Scientist: The target is a Cytophagales response regulator with CheY-like receiver, AAA-type ATPase and DNA-binding domains. Its sequence, possibly just one domain, is: MNSFHSIILVDDDPINNLINRRLITRLNISPIVEEFLEAEKAIEKLRRLDKSLNTLIFLDINMPVMNGWDFLNHYILEFSERNDKIVVLSSSIDFQDRQRASEYKCVFGFIEKPLTPEKIKSIL

The starting antibody Fv is: VH: QVQLVQSGAEVKKPGASVKVSCKASGYTIRRHDMNWMRQAPGQGLEWMGWIFVLAGSTKYADKFQGRVTFTLDTSISTAYMELSRLRSDDTAVYYCARISAGTGALDYWGQGTLVTVSS VL: DVVMTQSPLSLPVTLGQPASISCRSSQSLLRSDGNNYLHWYLQKPGQSPQLLIYKGSNRASGVPDRFSGSGSGTDFTLKISRVEAEDVGVYYCMQNLDESTTFGQGTKLEIK

In silico complex, binder last:
């Protein structure tokens, strides 16, 4: 039910990635956790990953250059054959951004930072 | 086709609780805001709040905070609204309605559930 | 809270004539995406409300083109170019820009 090949953390703040890695590791959702500081690097990873291997992606919406919305638009164009689940992270809840996230079928959840075990469990 | 079907009318005494169900079909219930409204006889629409499983969050209108609880059972595609400590001015038709991602509006409504609170 | 004020609250109209309903919000409903988060609903006698206009000016599916919405920011108008018998009911504006939703008081349209 909550079994994934790997967990991918995409956030331009390395401190957020470190904190979230520790949290997610304690939840024991997957043996593999990978961090990316740039959305484009996460995309490069997905290109190399066998499309039958699903991931859970925690995606910060507010990133420079390629933001989380740009990532989502790219994902639906290039990775339509993958079955990854994407959880969007935002430093504040904008009501309409939450509704916008629901337009992406690959989006499985929308969470206001900081991540907590309770927040992750409420959407999984 | 999208459809919201609510539970039947209820008669309650003051101080009791009521739980109204809203069964969804034709879409994935967890992906859309589910809103609850009520309408007292001869009165306008009053928003009570929403539950949104995609965001793991719930919002209650201030007037109902502490008396209302929204839950959702995704396995049977059913949303619930429970209102406690009922009083006579809680007599109303209660509606569920979903937000459409495309319109941002309440595009499909349940048929309404009359709750009558009388001693 | 955002206050939504409709006028008139009662609107008797001669069949075939135009009708206009005003909705005013206490705060701008225009978001940075260029959309106004203001919607119009009709509640026909004995029925649930139904969506007429979303995001200020867009007709919902199946809504006749005699219905139109206009306005931006704080001032919005619903127009019916020629009122038909089936248009009788109570019209509500609604805002949902932020987490809280607010309805106007309603405008009861009747054929006189």
């Amino acid at each position: 039910m909550n079994s994934f090949h790997s967990i991918i953390l995409v956030d331009d703040d390395p401190i957020n990635n470190l904190i979230n890695r520790r949290l997610i590791t304690r939840l024991n959702i997957s043996p593999i956790v990978e961090e990316f500081l740039e959305a484009e690097k996460a995309i490069e990873k997905l290109r190399r990953l066998d499309k039958s291997l699903n991931t859970l992606i925690f995606l910060d919406i507010n990133m420079p250059v390629m933001n989380g919305w740009d990532f989502l638009n790219h994902y639906i164009l290039e990775f339509s054959e993958r079955n990854d689940k994407i959880v969007v992270l935002s430093s504040s809840i904008d009501f309409q951004d939450r509704q916008r996230a629901s337009e992406y079928k690959c989006v499985f959840g929308f969470i206001e930072k900081p991540l907590t075990p309770e927040k992750i469990k409420s959407i999984l | 086709q999208v459809q919201l079907v609510q539970s039947g009318a209820e008669v309650k005494k003051p101080g009791a609780s009521v739980k109204v169900s809203c069964k969804a079909s034709g879409y994935t219930i967890r992906r859309h805001d589910m809103n609850w409204m009520r309408q007292a006889p001869g009165q306008g629409l009053e928003w009570m709040g929403w539950i949104f499983v995609l965001a793991g969050s719930t919002k209650y209108a201030d007037k109902f905070q502490g008396r209302v609880t929204f839950t959702l059972d995704t396995s049977i595609s059913t949303a619930y609204m429970e209102l406690s400590r009922l009083r006579s001015d809680d007599t109303a038709v209660y509606y569920c309605a979903r937000i459409s991602a495309g319109t941002g509006a309440l595009d499909y409504w349940g048929q309404g559930t009359l709750v009558t609170v009388s001693s | 809270d955002v206050v939504m004020t409709q006028s008139p609250l009662s609107l008797p109209v001669t069949l075939g004539q135009p009708a206009s309903i005003s909705c005013r919000s206490s705060q701008s409903l225009l978001r940075s995406d260029g959309n106004n988060y203001l919607h119009w609903y009709l509640q026909k006698p004995g029925q649930s409300p139904q969506l007429l206009i979303y995001k200020g000016s867009n007709r919902a599916s199946g809504v006749p083109d005699r219905f139109s919405g206009s306005g931006s920011g704080t001032d919005f108008t619903l127009k019916i170019s020629r009122v038909e018998a089936e248009d009788v009911g109570v019209y509500y504006c609604m805002q949902n820009l932020d987490e809280s939703t607010t309805f106007g008081q309603g405008t009861k349209l009747e054929i006189k």

Where do they meet?

Colleague: The heavy chain, HC, covers the helical stretch from Phe95 to Glu103 and the following loop and strand through Phe110. The light chain, LC, gathers around Asp94, Gln96 and Asp97. Antibody residues carry HC or LC, target residues have no prefix, and numbering is sequential along each chain. All structures and binding effects here are computed, and only experiments could confirm them.

Scientist: The first trial is LC R31Y. That arginine forms salt bridges with Asp94 and Asp97 and rests against Gln96. What happens?

Colleague: Computed binding goes down, so the start remains the parent sequence. No reliable bound arrangement emerges, but a neutral tyrosine cannot supply those salt bridges, which may explain the loss.

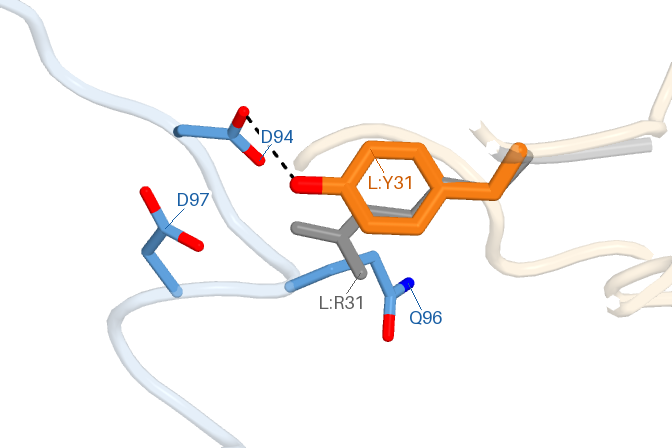
LC R31Y near Asp94, Gln96 and Asp97, with the old side chain gray, the new one orange and target residues blue. Dashes in these pictures mark polar contacts in a single prediction; the text goes by what most predictions agree on, which may be fewer bonds.

Scientist: What about HC A55L with LC N96D? The alanine touches Arg98, and the asparagine's backbone hydrogen-bonds to Gln96.

Colleague: The pair ranks far lower and is dropped. Its placement on the target is uncertain. Leucine might crowd Arg98, or aspartate might be repelled by the acidic residues near Gln96, but neither change is isolated.

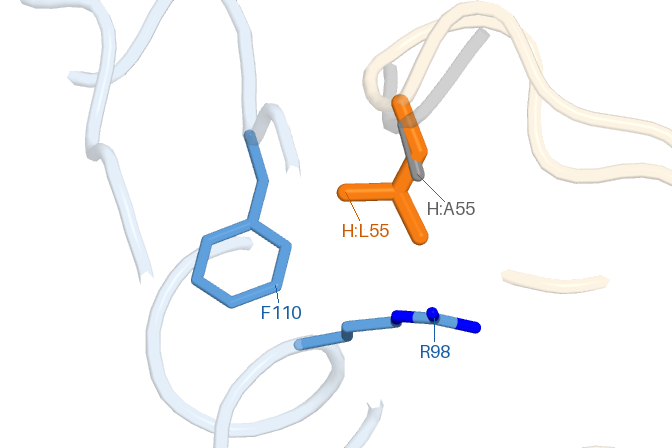
HC A55L with Arg98 and Phe110.

Scientist: Next come HC L54F and HC I99T. The leucine lies against Ser102, Phe108 and Gly109 and shares a backbone hydrogen bond with Phe110. The isoleucine only grazes Gln99.

Colleague: That gives a predicted gain and becomes the parent sequence. HC Phe54 keeps those interactions and extends its packing to Ala101, Val107 and Phe110, although HC Arg31 loses contact with Lys105. HC Thr99 stays marginal. The broader ring probably covers this surface more fully, but the credit belongs to the pair.

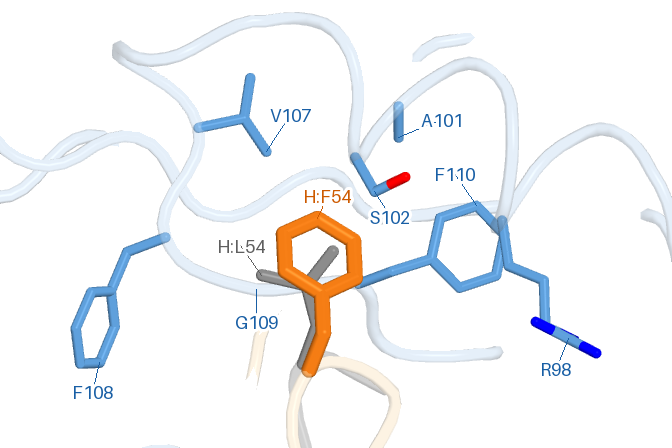
HC L54F among Ala101, Ser102, Val107, Phe108, Gly109 and Phe110.

Scientist: How do HC F52Y and HC S100G fare? The phenylalanine leans on Arg98, while the serine scarcely reaches Gln99.

Colleague: They underperform badly in silico, and neither is kept. There is no dependable model of the complex to explain why. One possibility is that tyrosine's hydroxyl is buried without a partner; another is that glycine loosens its loop.

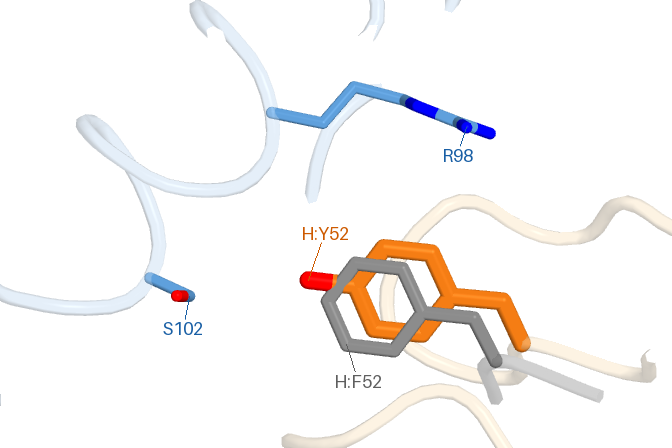
HC F52Y beside Arg98 and Ser102.

Scientist: And HC V53K alone? The valine just brushes Ile123.

Colleague: Computed binding goes up, and the lysine joins the parent sequence. It hydrogen-bonds to the backbones of Ser122 and Leu124 and lies against Leu124, while HC Arg30 gains a bond to the Ile123 backbone. Lysine's length likely delivers a hydrogen-bond donor to the end of the target chain, something valine cannot do.

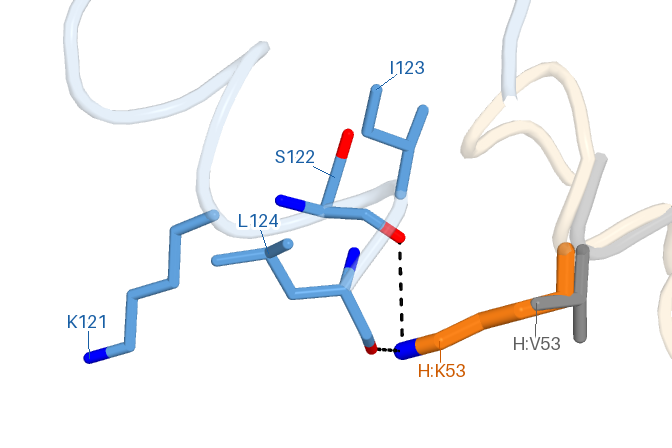
HC V53K with Lys121, Ser122, Ile123 and Leu124.

Scientist: Now LC Y37E with LC E99L. The tyrosine contacts Gln96, and the glutamate contacts Phe95.

Colleague: That is a large predicted loss, so both are discarded. LC Leu99 still meets Phe95, but LC Glu37 has no lasting contact. Despite new hydrogen bonds elsewhere, HC Trp50, HC Lys53 and HC Ala55 lose packing. Replacing a ring with a charge near acidic target residues may unsettle the interface, though the leucine could contribute.

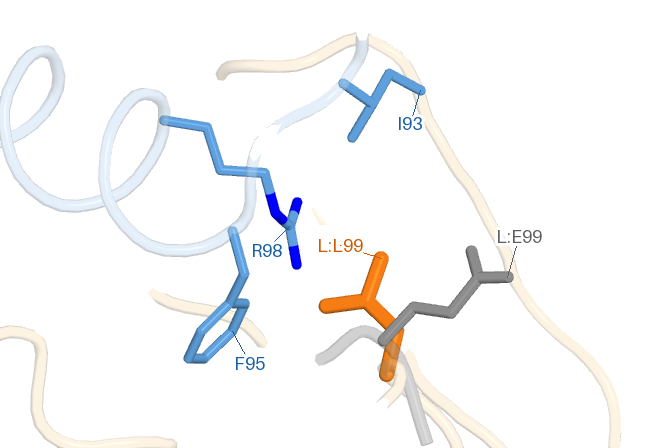
LC E99L near Ile93, Phe95 and Arg98.

Scientist: Suppose HC S57E accompanies LC R31Y. The serine has no stable contact, and the arginine still bridges to Asp94 and Asp97 and touches Gln96.

Colleague: Together they outperform the parent sequence in silico and replace it. HC Glu57 forms a salt bridge with Arg98, despite the like-charged Glu112 nearby. HC Asp33 trades its own bridge to Arg98 for a hydrogen bond to Gln99. LC Tyr31 hydrogen-bonds to Asp94 and sits against it and Gln96. Since that tyrosine alone ranks lower on the starting sequence, the glutamate probably drives the gain.

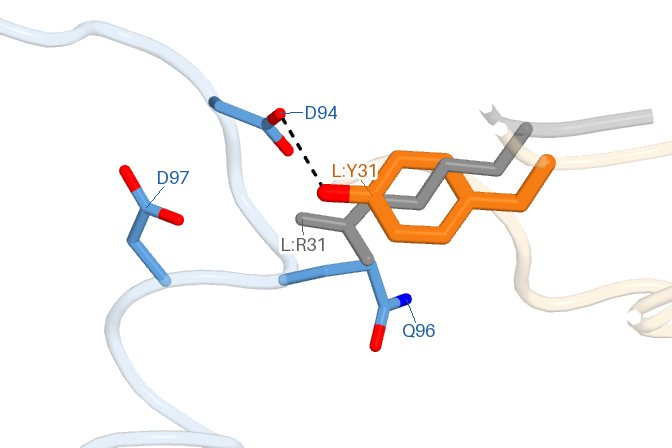
LC R31Y beside Asp94, Gln96 and Asp97.

Scientist: What of HC K53V plus LC Y37Q? The lysine holds the Ser122 and Leu124 backbones, and the tyrosine rests on Gln96.

Colleague: Computed binding falls sharply, and the parent sequence stays. HC Val53 merely skims Ser122 and Ile123, and LC Gln37 hardly meets Gln96. Losing the lysine's hydrogen bonds likely matters, given its earlier benefit, but the glutamine's share is unknown.

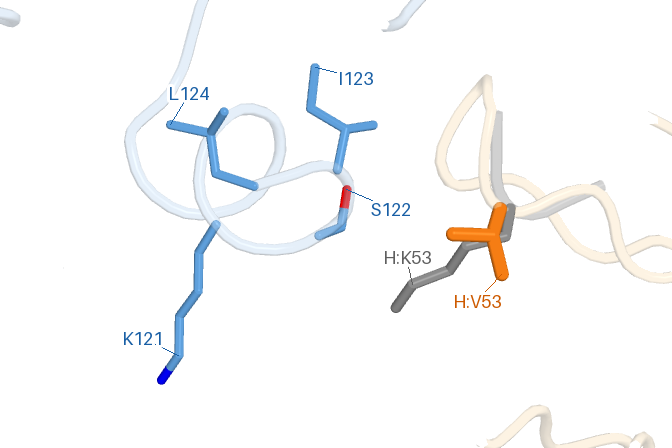
HC K53V with the target segment from Lys121 to Leu124.

Scientist: Then HC R30F and HC G56Y. The arginine bonds to the Phe108 and Ile123 backbones, and the glycine lightly touches Ser122 and Ile123.

Colleague: The combination is predicted to be strongly deleterious and is left behind. HC Phe30 only grazes Phe108. HC Tyr56 settles against Ser122, while HC Lys53 loses its hold on Ser122 and Leu124. Phenylalanine's ring cannot replace arginine's hydrogen bonds, and the tyrosine may displace the lysine. Contacts gained elsewhere apparently don't compensate.

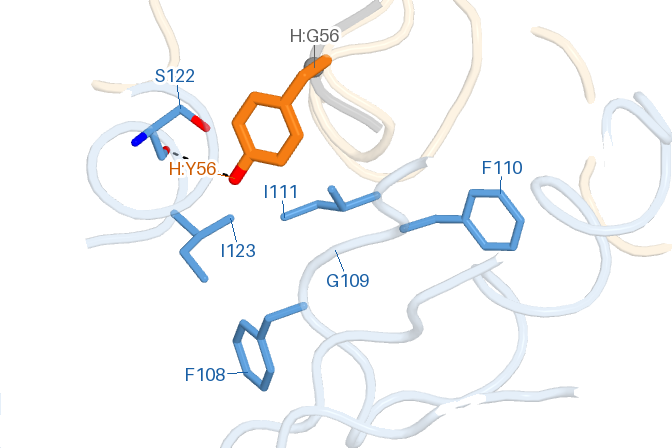
HC G56Y near Phe108, Phe110, Ser122 and Ile123.

Scientist: How about HC R31Y with LC Y31R? HC Arg31 hydrogen-bonds to the backbones of Ser102, Tyr104 and Val107, and LC Tyr31 engages Asp94 and Gln96.

Colleague: This ranks much lower and isn't retained. LC Arg31 recovers its salt bridges, but HC Tyr31 makes only glancing contact with Ser102, Val107 and Phe108. The HC change is the likelier cause, since arginine can donate to several backbone carbonyls at once and tyrosine cannot.

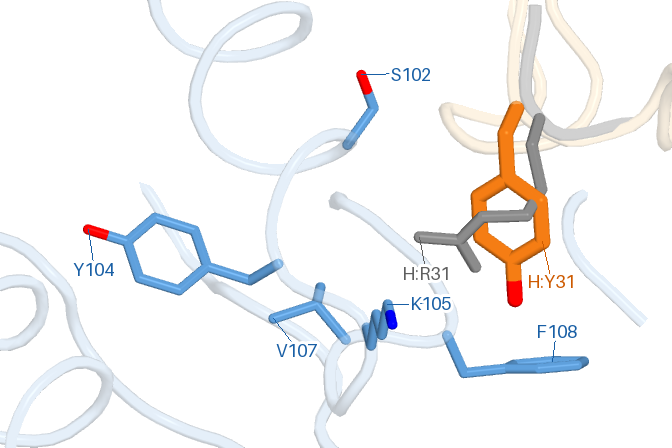
HC R31Y with Ser102, Tyr104, Lys105, Val107 and Phe108.

Scientist: What does HC S100G do by itself? Here the serine has no persistent target contact.

Colleague: It is predicted to be neutral, and the serine stays. Glycine makes no steady contact either, and HC Ala55 slips off Phe110. This points toward HC F52Y as the trouble in the earlier pair, although the parent sequence differs.

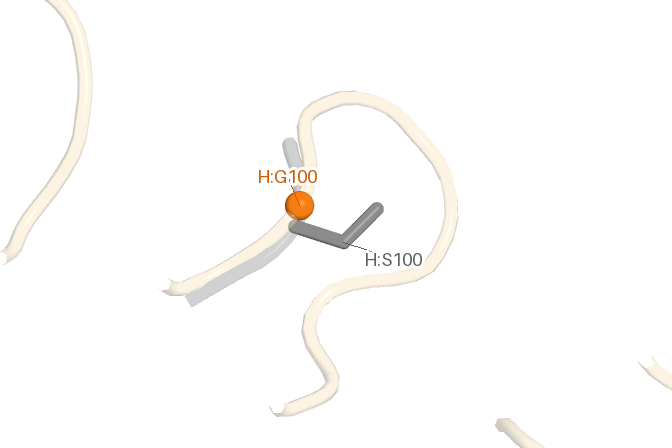
HC S100G, with no target residue close enough to draw.

Scientist: And HC W50F, where tryptophan lies against Phe95?

Colleague: Computed binding is about level, so the parent sequence stands. Phenylalanine also meets Phe95, suggesting that a smaller aromatic ring suffices. HC Lys53 loses its bond to Ser122, while HC Glu57 is no longer close to Glu112, effects that might offset each other.

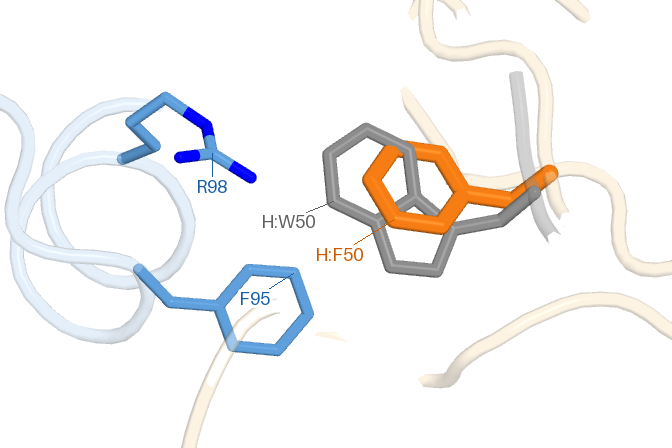
HC W50F beside Phe95 and Arg98.

Scientist: Next is HC D33A. The aspartate hydrogen-bonds to Gln99.

Colleague: It ranks higher and is carried forward. Alanine only brushes Phe95, but HC Phe52 now packs against that ring, while HC Ala55 and LC Glu99 lose contacts. Stripping water from a carboxylate is costly, and the bond to Gln99 may not repay that cost. A small nonpolar residue may also let the rings approach.

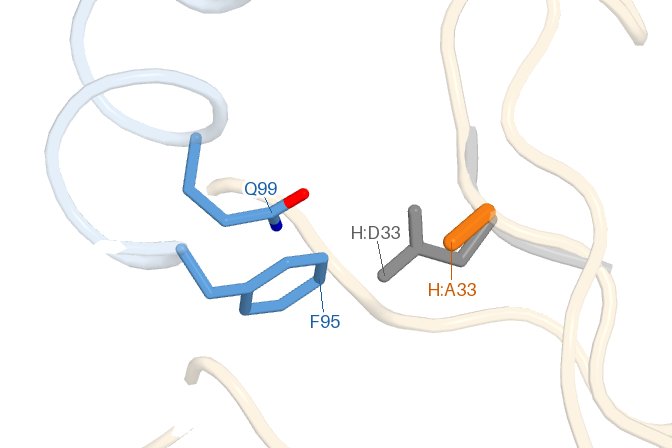
HC D33A with Phe95 and Gln99.

Scientist: What about HC G56A with HC S100I? The glycine faintly contacts Ser122 and Ile123, as the serine does Gln99.

Colleague: A large predicted loss follows, and both are rejected. HC Ala56 presses against Ile123 and the HC Ile100 backbone bonds to Gln99, but HC Phe52 loses its packing with Phe95, and HC Lys53 with Ser122. Added bulk at either position may shift more useful neighbors.

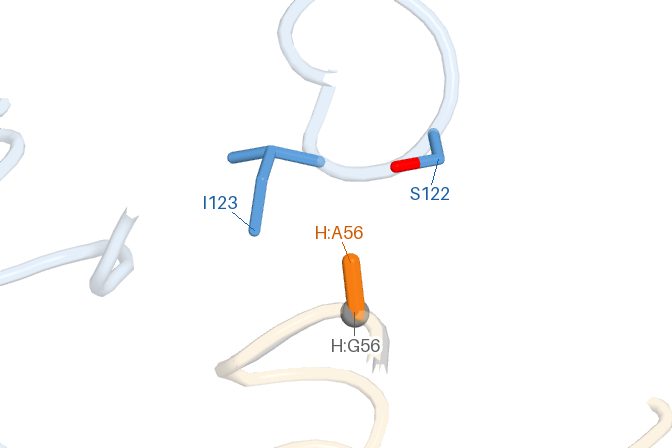
HC G56A beside Ser122 and Ile123.

Scientist: And HC A55W? That alanine now just skims Arg98, Phe110 and Ile123.

Colleague: It underperforms in silico, so alanine remains. Tryptophan bonds to the Arg98 backbone and spreads across Arg98, Ser102, Gly109 and Phe110. HC Arg31 gains contacts too, but HC Arg30 lets go of Phe108 and Ile123. The large ring seems to reposition the antibody at the expense of that anchor.

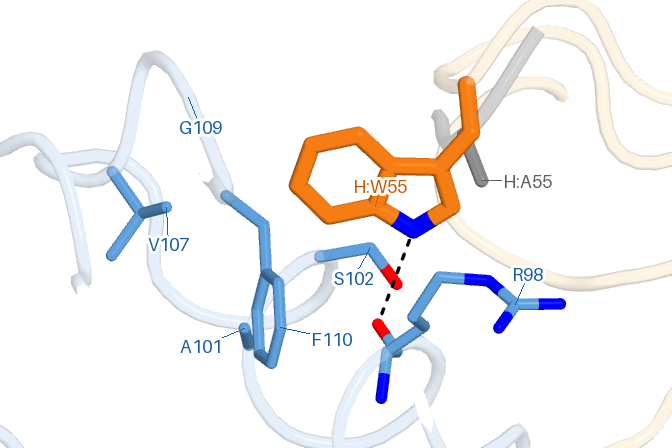
HC A55W near Arg98, Ser102, Gly109 and Phe110, with the old binder laid onto the new pose.

Scientist: Which design is best overall?

Colleague: The one carrying HC D33A, V53K, L54F, S57E and I99T with LC R31Y. It ranks far higher than the start in predicted binding, with a confidently modelled interface. Its sequence is: VH: QVQLVQSGAEVKKPGASVKVSCKASGYTIRRHAMNWMRQAPGQGLEWMGWIFKFAGETKYADKFQGRVTFTLDTSISTAYMELSRLRSDDTAVYYCARTSAGTGALDYWGQGTLVTVSS VL: DVVMTQSPLSLPVTLGQPASISCRSSQSLLYSDGNNYLHWYLQKPGQSPQLLIYKGSNRASGVPDRFSGSGSGTDFTLKISRVEAEDVGVYYCMQNLDESTTFGQGTKLEIK

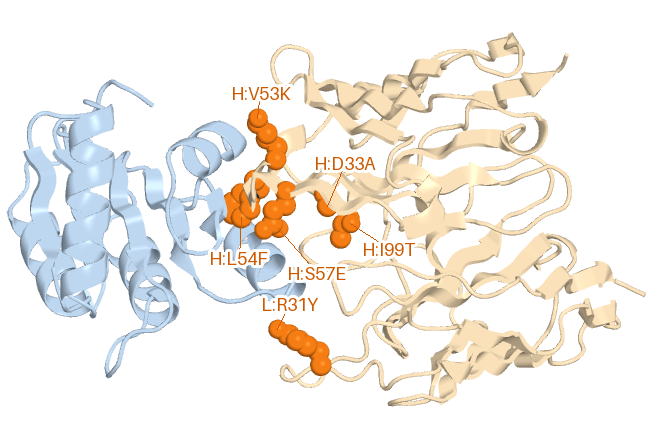
The final complex, with the target pale blue, the binder pale orange and side chains that differ from the start as orange spheres.

Scientist: So what does this target want from a binder?

Colleague: The predictions favor long hydrogen-bond donors that reach its backbone: HC Arg30 at Phe108 and Ile123, HC Arg31 at Ser102, Tyr104 and Val107, and HC Lys53 at Ser122 and Leu124. They favor aromatic packing, with HC Phe54 on the patch between Ala101 and Phe110, and both HC Phe52 and a tryptophan or phenylalanine at HC 50 against Phe95. An acid at HC 57 suits Arg98, and a small nonpolar residue suits HC 33. Gln96 is held by LC Tyr31, LC Tyr37 and the backbones of LC Asn96 and LC Leu97, though tyrosine shows no advantage of its own at LC 31.

They disfavor bulk at HC 55 and, judging only from paired changes, enlarging HC Gly56, adding a hydroxyl to HC Phe52, replacing the HC arginine anchors with rings, or swapping LC Tyr37 for glutamate or glutamine. Extra contacts tend not to improve computed binding when they cost the hydrogen bonds to the target's backbone.